# Mutating a minibinder against Similarity to NGG1-INTERACTING FACTOR 3

The target is Similarity to NGG1-INTERACTING FACTOR 3, from Microsporidia.

Target sequence: MSIHEVSKAIDRFASLRRAKTDWDNVGVIVDSGTQDKKILLTIDLTEPVLEECIHLGVKNVVAYHPIIFKAVKKLGSKESIVIGCIKNGINVFTPHSALDPLMNTYVYNMINSGPFFYKKNCGPNTSTIGNAIRILKERSGLESFRICLAREHTMESVPEFMHVGVGATFRNVLLKNSIVITGEMSHHDLLSCIANGASVILMEHSNSERICLGHISAKLKEELPEYEIFVSKNDKDPVTIL

Starting binder: FKERLKGMPNKEKLVEIKKHRIFLGYLFEFVADLRSKSDTDKDAYDDLLDIIDDEIAELMDLYEKVRDKYDAEQRQ

In silico complex, binder last:
Amino acid sequence: MSIHEVSKAIDRFASLRRAKTDWDNVGVIVDSGTQDKKILLTIDLTEPVLEECIHLGVKNVVAYHPIIFKAVKKLGSKESIVIGCIKNGINVFTPHSALDPLMNTYVYNMINSGPFFYKKNCGPNTSTIGNAIRILKERSGLESFRICLAREHTMESVPEFMHVGVGATFRNVLLKNSIVITGEMSHHDLLSCIANGASVILMEHSNSERICLGHISAKLKEELPEYEIFVSKNDKDPVTIL
Amino acid sequence: FKERLKGMPNKEKLVEIKKHRIFLGYLFEFVADLRSKSDTDKDAYDDLLDIIDDEIAELMDLYEKVRDKYDAEQRQ
């Protein structure tokens, strides 16, 4: 029951119906039947995060990425996280792409105060590229990002539009003179952005998503004030930049 | 809305498109707030949000076309 209360609360601010696609696995991924008033938020439910849940006595996990993405006919050592959740009475809910509009808008609004346009993943921009980077470093606590500047851009440029696509979901930058904030992008997509007059800031996949967890926690607390909500401390991007 | 643009210089069309998309952006936010407070009408609000989002996307496509025409005029 508690994991379904969590699902319902998330649907109030991140429509599960509007995000539904055949490729995605959104919803209750593991229902162990446990009642609990503790929630842990994470981007990835990895072994260190599962250990964190056990230590905290948390039985409800909101994992942004699904731990079961493809159909599973057998449970073996490859499904050790799923098995660990069941053994410990842990429920798992995955919002995944349903949260992307909220997360993209939140990152956009760190820098710009106008409305964000979901289908175009952008809004008007009044920031320099340098100022956008400064704000992202401050809000994320990350020391460095990777950047590709379009030929006509410098750190002092103020591109007309800001696109935001957390993770690896961003493609088809259609607006000339833009800045793009994302986690990762393919080499060929980066070349396409530069050719179209778009500069790109790369935060790494889960860093671009994780920066939003505090905001999601606050919205979820508003909906479920009797729940105790944790943001994982063991959830980290696997990529280290030296 | 598109009918009201007919006859305008391209510079004026750009101003009007910017105004209209800002209005629709805030309308989207207002409807999303109403949805978050409703237990019974979520499907209707989701449908309306999709409509507003589609209209904004069409305005952005129109903006790019009008901007390209305006820029071409300035090169002459």

All structures and binding outcomes here are computer predictions, not measurements.

## Trial 1: R67Y

How would you describe the impact of R67Y on binding?

Prediction: Positive, most likely. On binder helix 2, R67 forms a salt bridge with target E160, whereas tyrosine has no steady partner, so local contacts do not explain the gain. Shifts elsewhere, including a new salt bridge from binder D50 to target R17, may contribute. R67Y is carried forward.

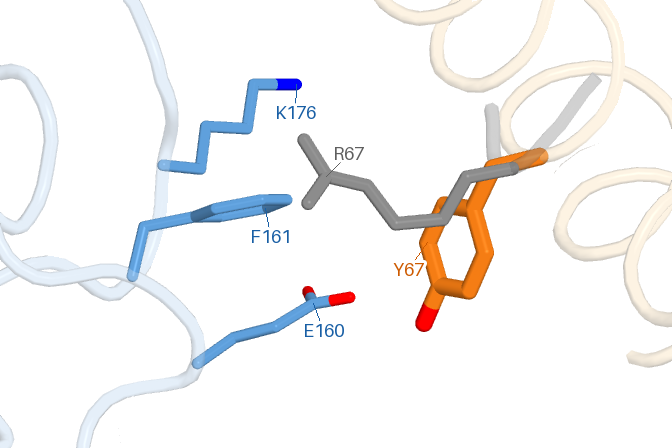
R67Y near target E160, F161 and K176, with the old side chain gray, the new one orange and target residues blue. The close-ups each come from a single predicted structure, whose polar contacts are dashed; the text counts only contacts that most of the models share.

## Trial 2: R21M+Y63W

Characterise the binding outcome of R21M+Y63W.

Prediction: Improved binding. On helix 1, methionine keeps arginine's contact with target F161 and adds F117. On helix 2, tyrosine only grazes target E160, while tryptophan rests against E160 and F161. Nonpolar side chains plausibly suit these phenylalanines, though neither mutation can be credited alone. Both join R67Y in the running best.

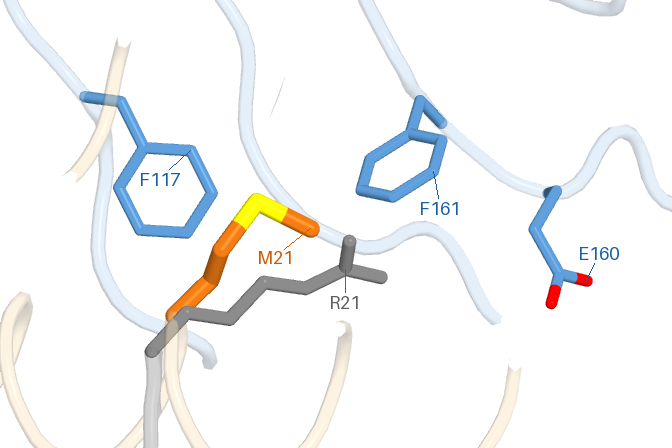
R21M with target F117, E160 and F161.

## Trial 3: G25P+I56L

Should G25P+I56L be considered a downgrade from the running best?

Prediction: Yes, a large downgrade. Binder G25 skims target P115 and F117, and proline presses against these and F116. Leucine preserves I56's contact with target F117. However, binder K18 and I22 lose touch with target P124. Proline lacks the backbone hydrogen a helix needs and may distort helix 1, although I56L could share the blame. Neither is kept.

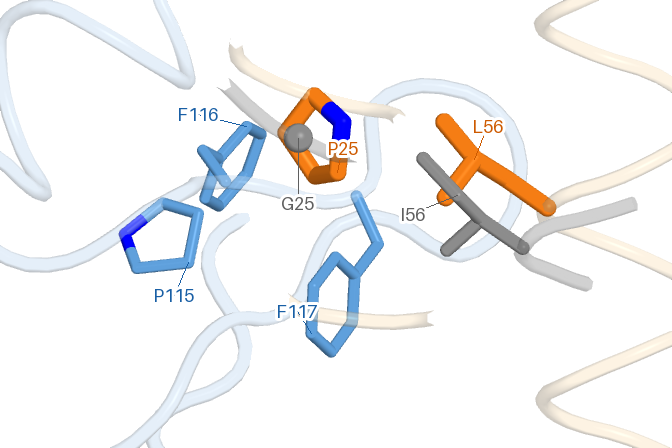
G25P+I56L with target P115, F116 and F117.

## Trial 4: K18A+E64L

True or false: K18A+E64L strengthens binding to the target.

Prediction: False; modelled binding gets weaker. On helix 1, K18 lies against target P124 and F161 and pairs with E160, all of which alanine gives up. On helix 2, leucine loses E64's faint contact with target K176. Either change could be responsible, and both are dropped.

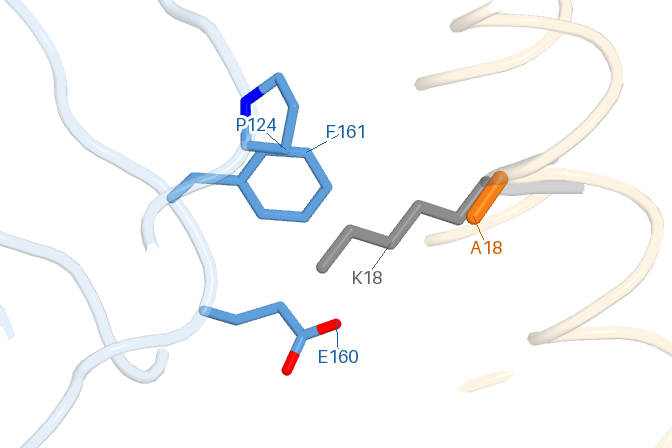
K18A with target P124, E160 and F161.

## Trial 5: D43T

How would you describe the impact of D43T on binding?

Prediction: Negligible, most likely. Threonine reduces a salt bridge between helix 2 and target R17 to a glancing contact. Binder D47 and D50 also pair with that arginine, which may make D43 dispensable. The running best stands.

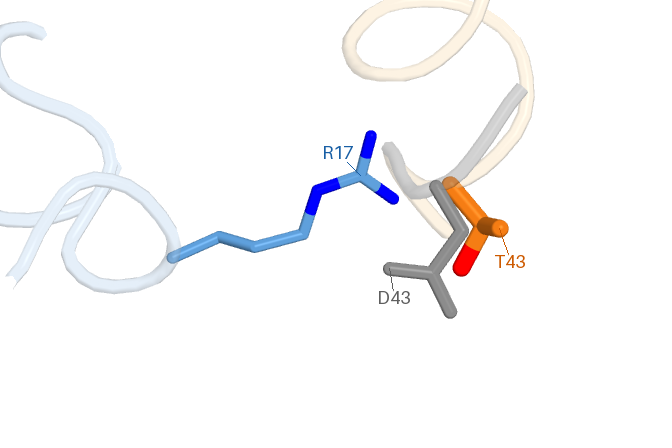
D43T with target R17.

## Trial 6: K18T+W63H

Characterise the binding outcome of K18T+W63H.

Prediction: Essentially unchanged binding. Threonine gives up K18's packing and salt bridge, only brushing target E160 and F161. Histidine retains tryptophan's contact with target F161 and hydrogen-bonds to E160. Either histidine compensates or the lysine's contacts matter little. The pair is not adopted.

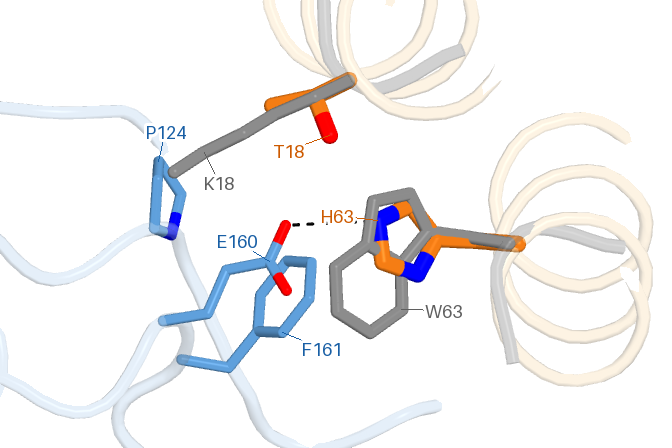
K18T+W63H with target P124, E160 and F161.

## Trial 7: R35E+Y67W

Is R35E+Y67W a downgrade from the running best?

Prediction: Yes, a severe one. On helix 1, R35 forms a salt bridge with target D11 and hydrogen-bonds to its backbone and to S15. Glutamate holds none of these. Tryptophan keeps Y67's contact with target N177 and adds K176, but the binder shifts and loses salt bridges to target R12 and R17. Charge reversal beside target D11 is the likelier cause, though it is not tested alone. Both mutations are discarded.

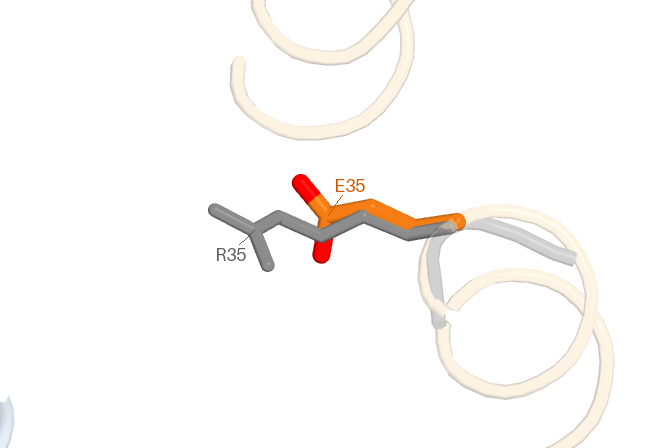
R35E, with the earlier binder superimposed on the variant's pose.

## Trial 8: D47Y+I56R

True or false: D47Y+I56R strengthens binding to the target.

Prediction: False; expected binding gets far weaker. On helix 2, D47 pairs with target R17 and I56 sits against target F117. The variant cannot be placed reliably, so its contacts are unknown. Removing an acid and putting a charge at a hydrophobic contact could each hurt. Neither is kept.

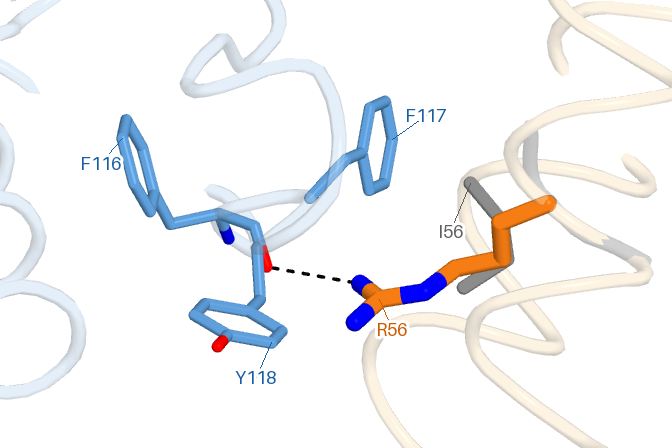
I56R with target F116, F117 and Y118.

## Trial 9: Y67R

How would you describe the impact of Y67R on binding?

Prediction: Negligible, most likely. Restoring arginine trades contact with target N177 for the original salt bridge to target E160. Tyrosine's earlier advantage seems to depend on context, fading once binder M21 and W63 are present. The running best retains Y67.

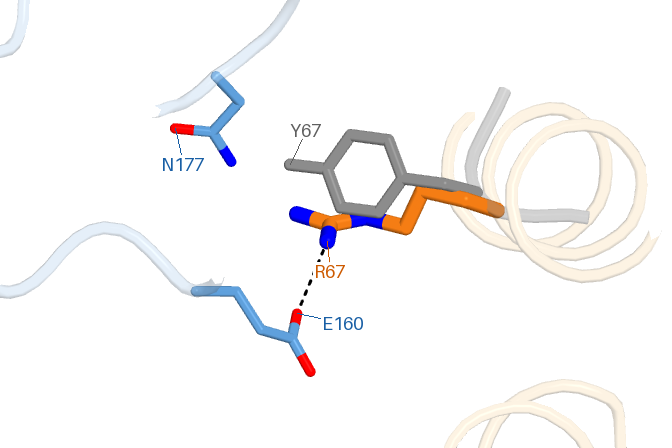
Y67R with target E160 and N177.

## Trial 10: K18Y

Characterise the binding outcome of K18Y.

Prediction: Binding stays about the same. Like lysine, tyrosine lies against target P124 and F161, but it cannot form the salt bridge with E160. That bridge therefore appears optional. K18 stays.

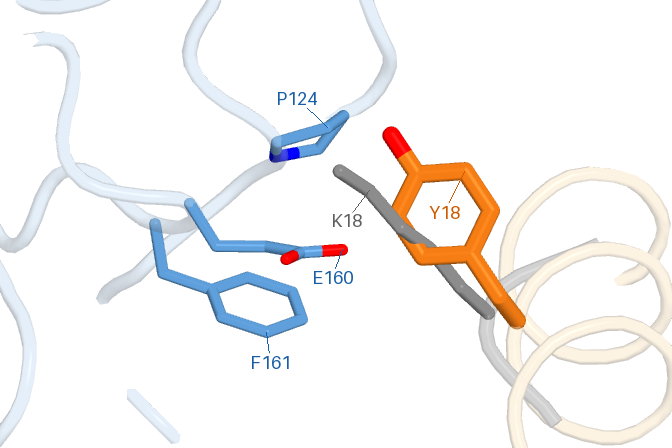
K18Y with target P124, E160 and F161.

## Trial 11: D43Y

Should D43Y be considered a downgrade from the running best?

Prediction: No, essentially a lateral move. Tyrosine loses the salt bridge and only grazes target R17, as threonine does. Similar results from such different side chains suggest that neither charge nor size matters much here. D43 stays.

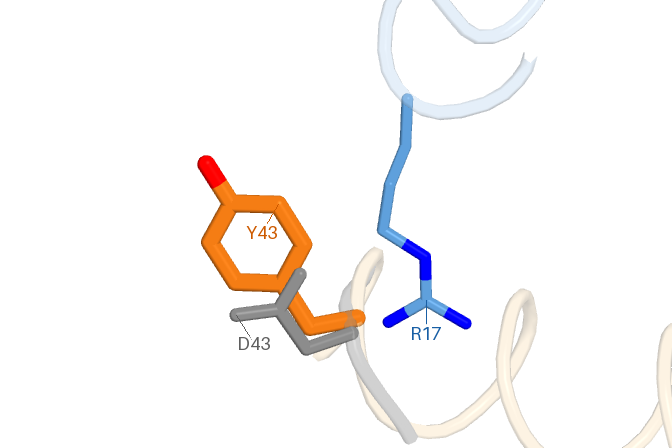
D43Y with target R17.

## Trial 12: S38I+E64Y

True or false: S38I+E64Y strengthens binding to the target.

Prediction: False; computed binding gets much weaker. S38, in the binder's loop, lightly touches target R12, as binder E64 does target K176. No dependable bound arrangement emerges for the variant, and these faint original contacts do not explain so large a loss. The bulkier pair is dropped.

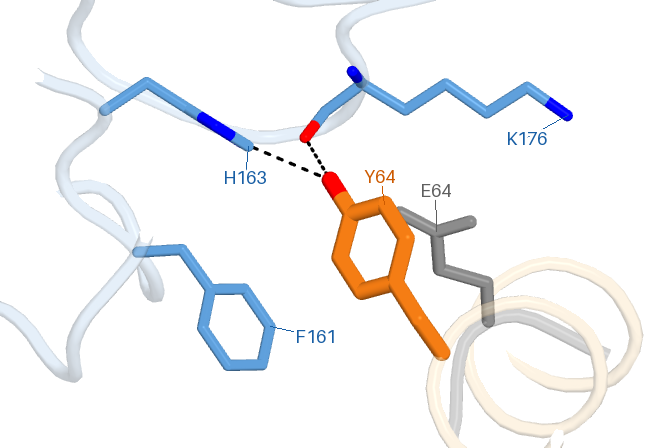
E64Y with target F161, H163 and K176.

## Trial 13: I56A+E64D

How would you describe the impact of I56A+E64D on binding?

Prediction: Negative, most likely. Alanine still touches target F117, and aspartate gains contact with target L175 and a hydrogen bond to the K176 backbone. Meanwhile, binder I22 loses target P115 and P124. That loss, or alanine's smaller hydrophobic surface, may outweigh the gains, but the mutations' effects cannot be separated. Neither is kept.

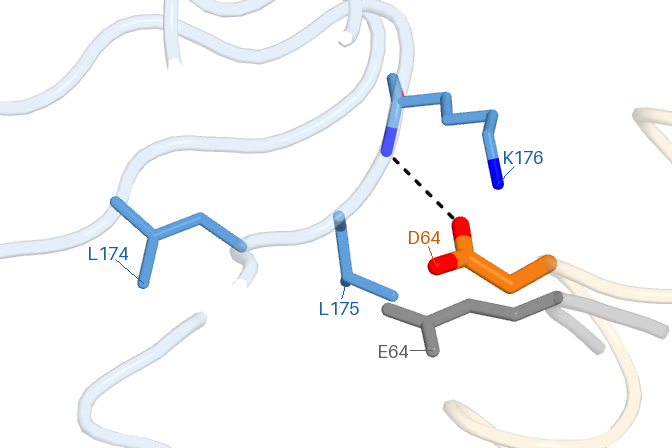
E64D with target L174, L175 and K176.

## Trial 14: L49Q

Characterise the binding outcome of L49Q.

Prediction: Essentially unchanged binding. On helix 2, leucine scarcely reaches target R18, while glutamine hydrogen-bonds to it. The new bond may only repay the cost of taking polar groups away from water. L49 stays.

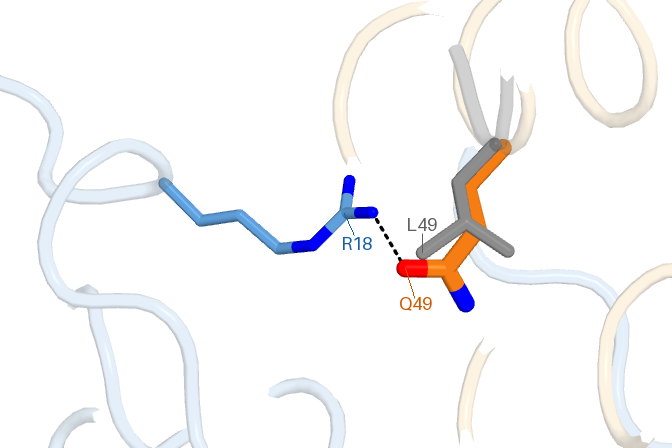
L49Q with target R18.

## Trial 15: D53F

Does D53F count as a downgrade from the running best?

Prediction: Yes, a large downgrade. On helix 2, D53 hydrogen-bonds to the backbone of target Y118 and K119. Phenylalanine leans on target K119 and K120, but its ring cannot make those bonds. The binder shifts, and its R35 loses its bonds to target D11 and S15, suggesting that D53 helps align the wider interface. D53 stays.

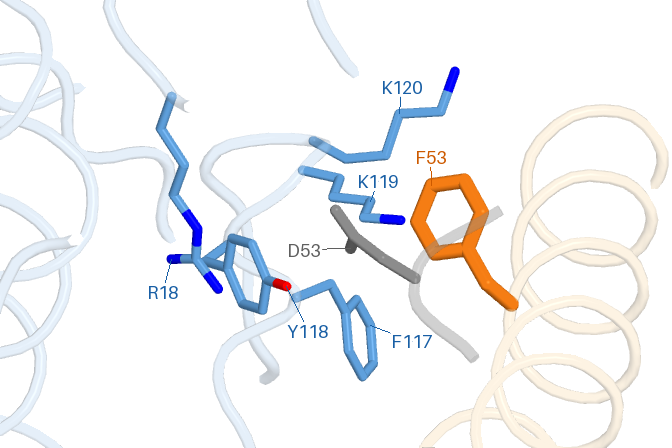
D53F with target R18, F117, Y118, K119 and K120.

## Trial 16: I22F+D39Y

True or false: I22F+D39Y strengthens binding to the target.

Prediction: False; modelled binding gets weaker. On helix 1, phenylalanine keeps I22's contacts with target P115 and P124, though nearby binder K18 loses target F161. In the loop, tyrosine replaces D39's salt bridge to target R12 with simple packing. Lost charge pairing or added bulk could be responsible. Both mutations are dropped.

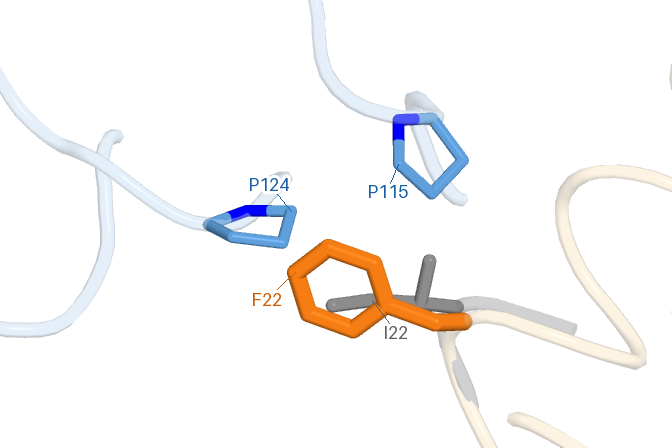
I22F with target P115 and P124.

## R21M+Y63W+R67Y

The overall best is the design from trial 2, carrying R21M+Y63W+R67Y. It is predicted to bind far better than the starting binder, with a confidently modelled interface.

Final binder: FKERLKGMPNKEKLVEIKKHMIFLGYLFEFVADLRSKSDTDKDAYDDLLDIIDDEIAELMDLWEKVYDKYDAEQRQ

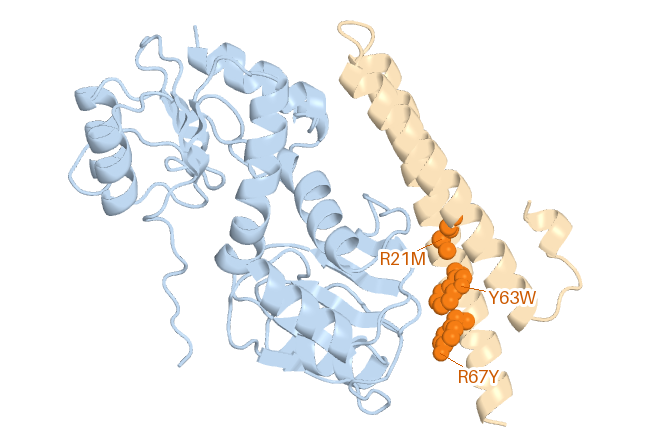
The final complex, with the target pale blue, the binder pale orange and the mutated side chains as orange spheres.

## What this target wants from a binder

The predictions favor nonpolar packing around target F117 and F161, supplied by binder M21 and W63, which help as a pair, alongside I56. They also favor specific polar anchors. The clearest is binder D53 against the backbone of target Y118 and K119, and another is probably binder R35 against target D11 and S15. In the modelled complex, binder acids D39, D47, D50, D54 and D61 complement target R12, R17, R18, K119 and K120, though none of these acids is tested alone.

Binder positions 18, 43, 49 and 67 tolerate the single substitutions tried in the best design, without predicted gain. The predictions argue against phenylalanine at binder position 53 and, on evidence from paired mutations, against an acid at 35, proline at 25 and removing the acids at 39 or 47. Every pair that alters binder I56 or E64 also fares worse, so the predictions tentatively favor keeping both.